The nanobody covered a largely helical surface of a phosphopantetheine-binding protein from Streptomyces gilvifuscus, where aromatic and aliphatic side chains lay among polar and charged ones. Each complex was modeled by computer, so the structures and binding outcomes described here are predictions and were not measured.

Target sequence: VFDSADAATQPGTEAEQLIADIWSEVLDLPGLDIHTNFFALGGHSLLATRIVSRLRAALNTDIPLALIFDNPTIHTMAIALEELLLETVAEPTAADGASIERTPS

Starting nanobody: QVQLVESGGGLVQAGGSLRLSCAASGNLSDLYRVGWYRQTPGSQRELVATIVMRKYRDAGNTNYVDSVKGRFTISGDNAKNTVYLQMSSLKPEDTAVYYCNLDEPDEEEFSVEEYWGQGTQVTVSS

Co-folded model of the target and the binder:
Amino acid sequence: VFDSADAATQPGTEAEQLIADIWSEVLDLPGLDIHTNFFALGGHSLLATRIVSRLRAALNTDIPLALIFDNPTIHTMAIALEELLLETVAEPTAADGASIERTPS
Amino acid sequence: QVQLVESGGGLVQAGGSLRLSCAASGNLSDLYRVGWYRQTPGSQRELVATIVMRKYRDAGNTNYVDSVKGRFTISGDNAKNTVYLQMSSLKPEDTAVYYCNLDEPDEEEFSVEEYWGQGTQVTVSS
Repeated sequence: VFDSADAATQPGTEAEQLIADIWSEVLDLPGLDIHTNFFALGGHSLLATRIVSRLRAALNTDIPLALIFDNPTIHTMAIALEELLLETVAEPTAADGASIERTPS
Repeated sequence: QVQLVESGGGLVQAGGSLRLSCAASGNLSDLYRVGWYRQTPGSQRELVATIVMRKYRDAGNTNYVDSVKGRFTISGDNAKNTVYLQMSSLKPEDTAVYYCNLDEPDEEEFSVEEYWGQGTQVTVSS
């Protein structure tokens, strides 16, 4: 039965949920599967630009258009976005702790 | 300023094979996507398969619509800027005009440039 077989893999992370919301609004499609390819959903050049523009605005980060080409599903785009954000906003690992210790006022 | 030339279409019996080629020329960026679409009279073009091409890496990020999975294979030769669609186990319902589509991002203009070929006919007889 179509109804039983149509279960979509839903977003499991905050990044996936943000991307899914933006894709849904831009594509005018509810309930997106996180593994479905953007171009298979009827995505095209103008819609790709709108998606990345909304991500840039939501995250105040200079996200490249290449992100959606290299990572054309919600799932892969979320992974790439998280990696980009870690590199862009100074990763809070051991170096972050050492940096705070090195600059006493 | 990108031109696309499709080739490899023709008439083939059901169960047969064809290999379509899409050769891109002009000033291509390091990154672009190529999709094969098909269209029958009275219908909108539908995606068949897509692949992402990179100048200095092997092509990847392939995807297929369900109706061709296991029968069609999309691949790329980044040295020639050419994308192939190997079509096997062809059925009469695969009869259509097949179009090559290319999208390339332009980060400076924050736009994606879109190009289409003129199409190549595939006819599968029973």

Residues are numbered sequentially along each chain, without an antibody numbering scheme. Every swap was in the binder, and each candidate was built on and compared with the template, the best design up to that point.

## Candidate 1: R33L and R54Y

R33L in CDR1 with R54Y in CDR2 was predicted to bind far worse than the starting design. Binder L33 kept target F39 but exchanged target F69 for H44, and binder D103 also left F69. Binder Y54 replaced a salt bridge to target D70 with a hydrogen bond. Binder R57 formed a new salt bridge there, apparently without making up for the losses.

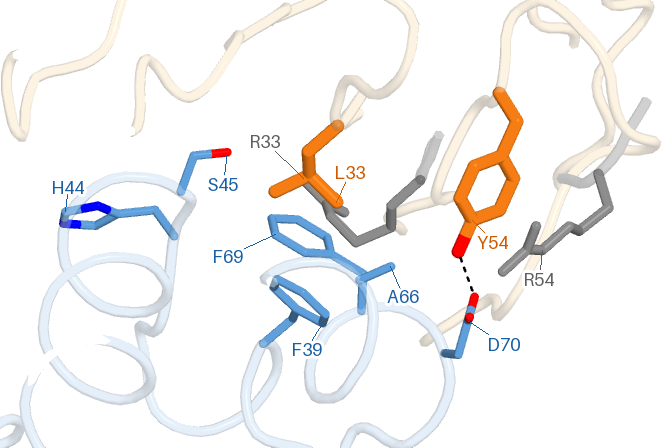
R33L and R54Y near target F39, H44, F69 and D70, with old side chains in gray, new ones in orange and target residues in blue. Here and below, any dashes link polar atoms that lie close in one sampled model; the description keeps to bonds found in a majority of the models.

## Candidate 2: V52Y and V112L

V52Y in CDR2 with V112L in CDR3 came out far behind in the prediction. Both valines had rested against target F69, and binder V112 also against target S45. Larger side chains may have crowded this area, but no reliable binding pose emerged to show it.

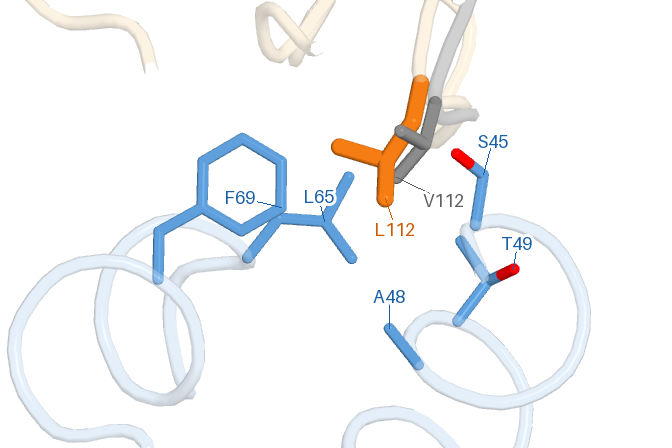
V112L near target S45, T49, L65 and F69.

## Candidate 3: V52W

V52W alone was predicted to weaken binding greatly. The binder again could not be placed with confidence. A plausible inference was that the space its valine occupied beside target F69 was too small for a bulky ring.

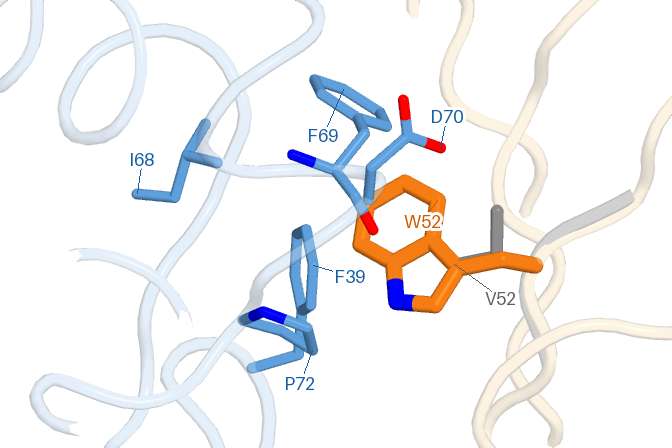
V52W near target F39, F69 and D70, with the variant laid onto the template's pose.

## Candidate 4: F110L

With F110L in CDR3, the nanobody was predicted to bind worse. The phenylalanine had spanned target T49, V52, S53, R56 and L65, whereas leucine reached only the last three. Although still hydrophobic, it probably covered too little of this helical patch.

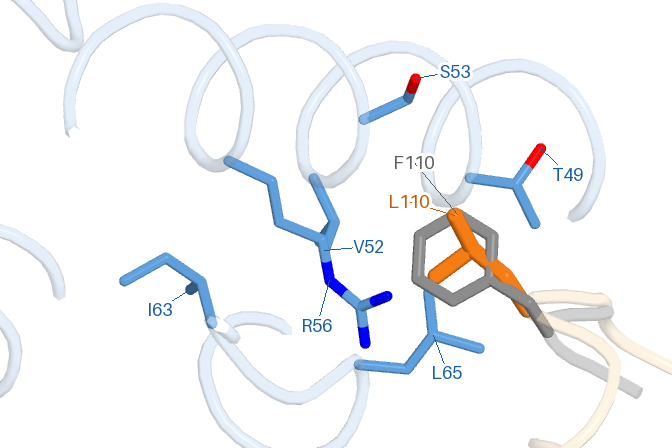
F110L near target T49, V52, S53, R56 and L65.

## Candidate 5: E114T

E114T in CDR3 left predicted binding about the same. Glutamate and threonine each only grazed target S45, so the charge and length of this side chain seemed to matter little in this template.

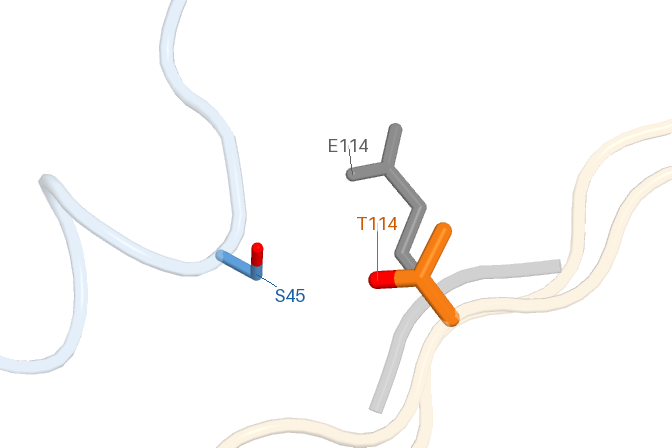
E114T near target S45.

## Candidate 6: R33Q

The prediction put R33Q far behind the template. Glutamine kept target F39 and formed a hydrogen bond to target S45, but both it and binder D103 lost contact with target F69. Elsewhere, binder D103 gained a hydrogen bond to S45, and binder E107 a salt bridge to target R56. The added polar contacts appeared to be a poor trade for covering the aromatic ring.

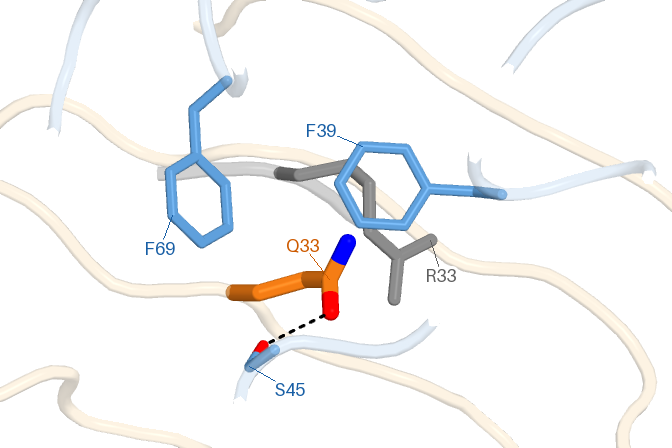
R33Q near target F39, S45 and F69.

## Candidate 7: L31K and E114Q

L31K in CDR1, paired with E114Q, was predicted to bind much worse. Binder L31 had lain against target A66 and F69, a nonpolar setting that might not suit a charged lysine, while binder E114 had been peripheral. With no dependable pose, the loss could not be assigned to either swap.

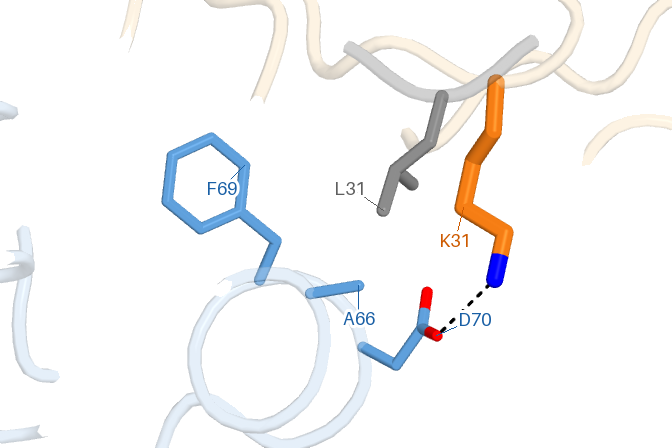
L31K near target A66, F69 and D70.

## Candidate 8: R33L

R33L on its own was predicted to weaken binding. Leucine touched target F39 and F69, as arginine had, so the contacts did not explain the decline, although arginine's flat end may fit aromatic rings better. The larger drop in candidate 1 suggested that R54Y had carried a further cost there.

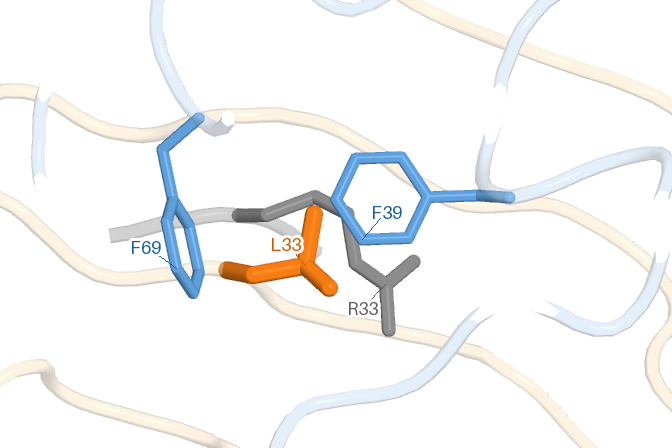
R33L near target F39 and F69.

## Candidate 9: E107V

E107V in CDR3 came out behind in the prediction. The glutamate had lain against target P64 and L65 while hydrogen bonding to the backbone of target L65 and A66. A valine side chain cannot make such bonds, and the binder adopted a different pose, with V107 against target A15. The glutamate had probably helped to position the nanobody.

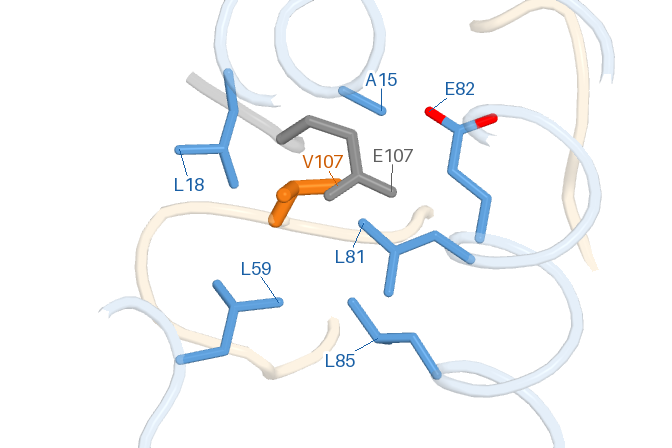
E107V near target A15, L18, L59 and L81, with the old binder laid onto the new pose.

## Candidate 10: E107D and S111T

The conservative CDR3 pair E107D and S111T was predicted to bind worse. Aspartate preserved the glutamate's packing and backbone hydrogen bonds. Binder S111 had brushed target T49 and L65, and threonine brushed only L65. These small differences gave no clear explanation, though the shorter acid may have reached its partners less easily.

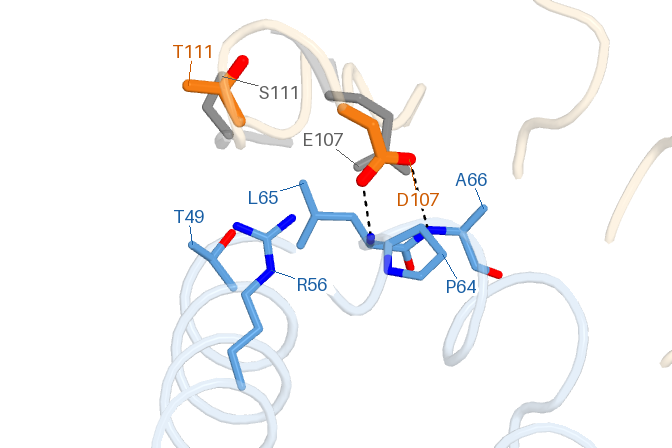
E107D and S111T near target T49, P64, L65 and A66.

## Candidate 11: R57N and E107F

Combining R57N in CDR2 with E107F was predicted to weaken binding sharply, and the model settled on no trustworthy pose. Binder R57 had made no lasting contact, whereas phenylalanine removed the carboxylate that had bonded to the backbone of target L65 and A66. That made E107F the likelier cause, although it was not tested alone.

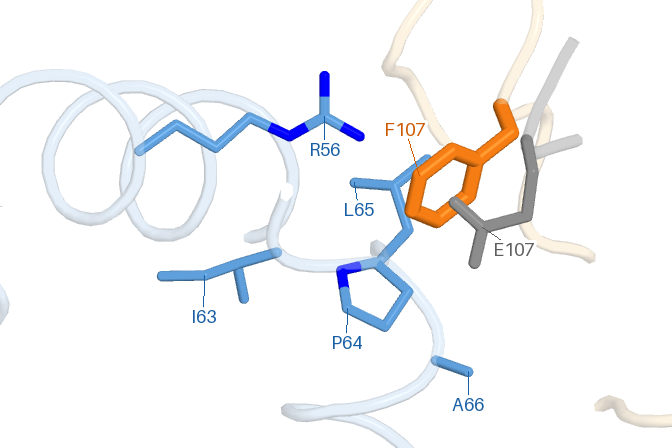
E107F near target P64, L65 and A66, with the variant laid onto the template's pose.

## Candidate 12: R57V

R57V came out about level in the prediction. Neither arginine nor valine held a consistent contact with the target. This tolerance supported the inference that E107F had driven the loss in candidate 11.

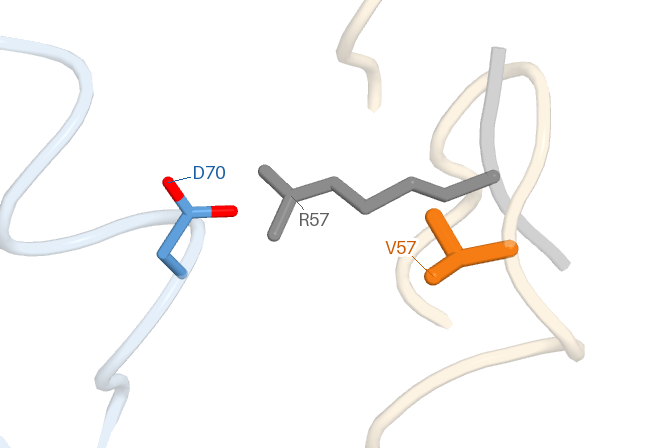
R57V near target D70.

## Candidate 13: R33H and P105I

R33H with P105I in CDR3 was predicted to bind better, and this candidate became the template. Binder H33 retained target F39 and F69, and binder I105 retained target L65 and F69. Histidine's ring may have suited the aromatic pair, and isoleucine may have filled the hydrophobic patch more fully than proline, but neither swap was isolated.

Neighboring contacts also shifted. Binder L47 gained target F39 and binder V52 gained target D70, while binder L31 lost target F69. Binder N63 left target N37 and took over target P72 from binder N61.

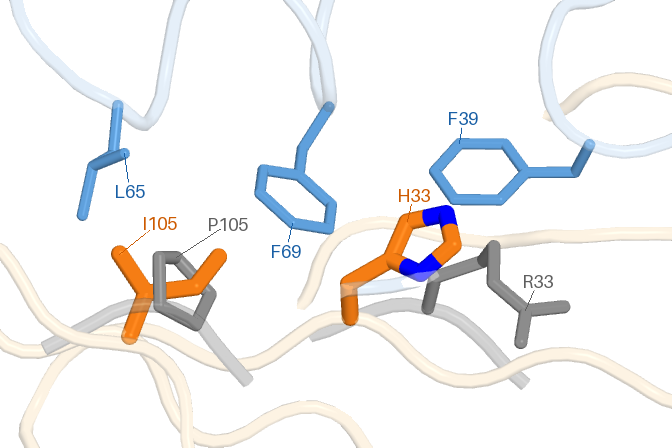
R33H and P105I near target F39, L65 and F69.

## Candidate 14: E114Y

E114Y was predicted to bind worse than the new template. In that template, binder E114 formed a hydrogen bond to target S45. Tyrosine made no stable contact, and binder N63 lost target P72. A position that had tolerated threonine earlier thus seemed less accepting of a large ring, or had gained importance with its hydrogen bond.

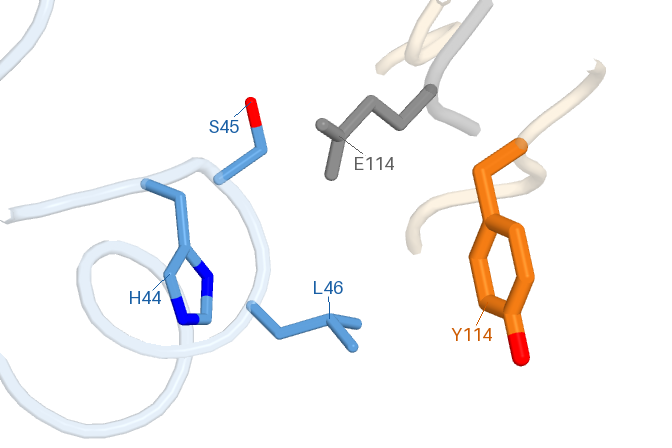
E114Y near target H44, S45 and L46.

## Candidate 15: V52I

V52I made no appreciable difference to predicted binding and was not carried forward. Isoleucine met target F69 and D70 just as valine had. The site apparently had room for one extra carbon, though not for the aromatic side chains tried earlier.

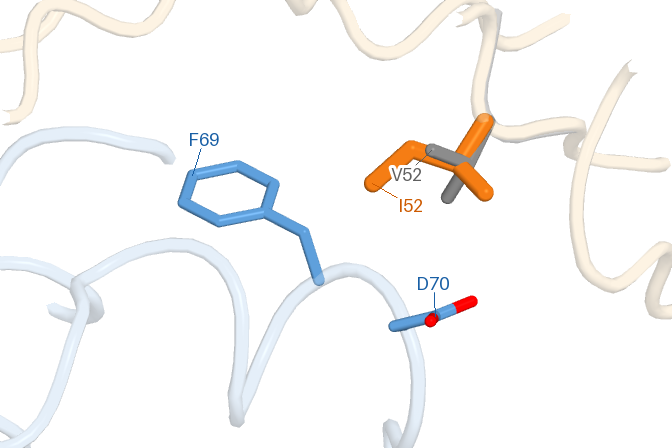
V52I near target F69 and D70.

## Candidate 16: F110L

On the template carrying H33 and I105, F110L came out far behind in the prediction. Leucine kept target V52, S53, R56 and L65 but lost T49. Binder L47, V52 and N63 also lost target A40, D70 and P72, respectively, while binder D103 gained contact with target S45, including a hydrogen bond. These scattered changes suggested that the phenylalanine helped to seat the whole interface.

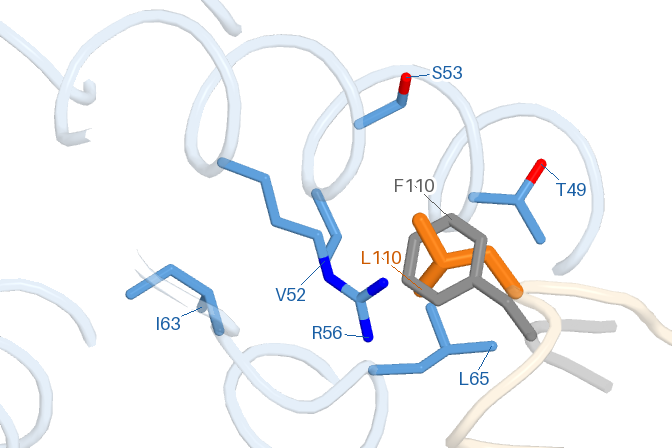
F110L near target T49, V52, S53, R56 and L65.

## Candidate 17: D103V

D103V in CDR3 was predicted to strengthen binding and joined H33 and I105 in the template. The aspartate had rested against target F69, and valine kept that contact while adding target S45. Burying a carboxylate against an aromatic ring costs favorable interactions with water, so a nonpolar side chain of similar size probably suited the position better.

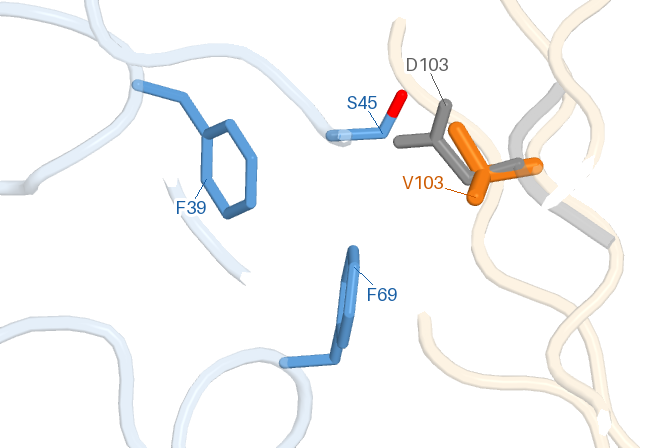
D103V near target F39, S45 and F69.

## Candidate 18: F110L and V112A

F110L together with V112A was predicted to bind worse. Binder L110 lost target V52, and binder A112 lost target T49 and F69. The alanine kept target S45 and bonded to it through its own backbone, and binder E114 also packed against that serine. Shrinking both side chains probably left too much surface uncovered, but the contribution of V112A could not be separated.

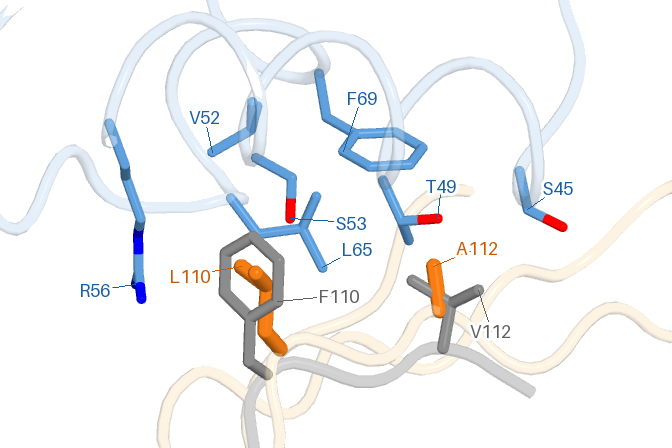
F110L and V112A near target S45, T49, V52, L65 and F69.

## Candidate 19: I105V and F110E

I105V with F110E was predicted to weaken binding substantially. Binder V105 retained target L65 and F69, and binder L31 gained target A66. Binder E110 formed a salt bridge with target R56 but gave up target V52, S53 and L65, and its negative charge lay close to that of target D62. Lost packing and repulsion made F110E the more likely cause, although the swaps were tested only together.

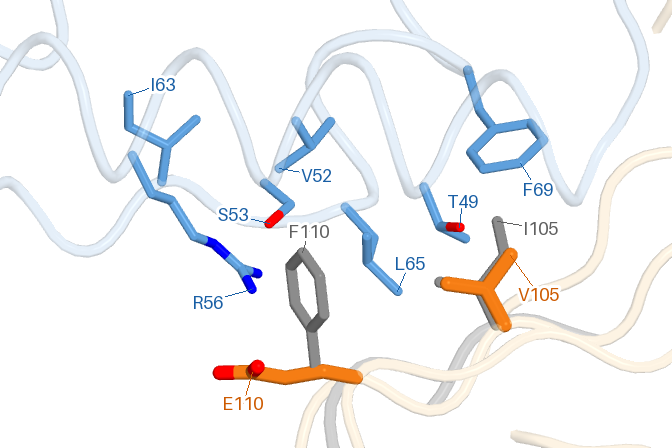
I105V and F110E near target V52, R56, L65 and F69.

## The best design and what the target favored

The best design was candidate 17, which carried R33H, D103V and P105I. It was predicted to bind far better than the starting nanobody, and its interface was modeled with confidence.

Final nanobody: QVQLVESGGGLVQAGGSLRLSCAASGNLSDLYHVGWYRQTPGSQRELVATIVMRKYRDAGNTNYVDSVKGRFTISGDNAKNTVYLQMSSLKPEDTAVYYCNLVEIDEEEFSVEEYWGQGTQVTVSS

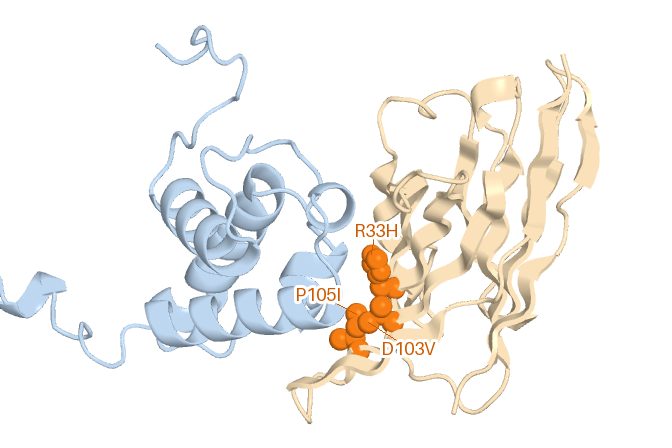
The whole final complex, with the target in pale blue, the binder in pale orange and side chains that differ from the start as orange spheres.

The predictions favored close, mostly nonpolar coverage of target F69, supplied by binder H33, V52, V103, I105 and V112. Valine was preferred to aspartate at binder position 103, and valine or isoleucine suited position 52. Histidine at 33 and isoleucine at 105 were favored as a pair. At binder position 110, phenylalanine, lying across target V52, S53, R56 and L65, outperformed every replacement tried.

Around this core, the predictions favored keeping binder E107 bonded to the backbone of target L65 and A66, and probably binder R54 paired with target D70. Binder position 57 tolerated valine, and position 114 tolerated threonine in the starting design but not tyrosine later. The changes to avoid, by the same predictions, were bulky rings at binder position 52, leucine or glutamine at 33, hydrophobic residues at 107, and smaller or acidic residues at 110. New hydrogen bonds and salt bridges did not rescue the predicted binding of any candidate that gave up packing on the target's hydrophobic surface.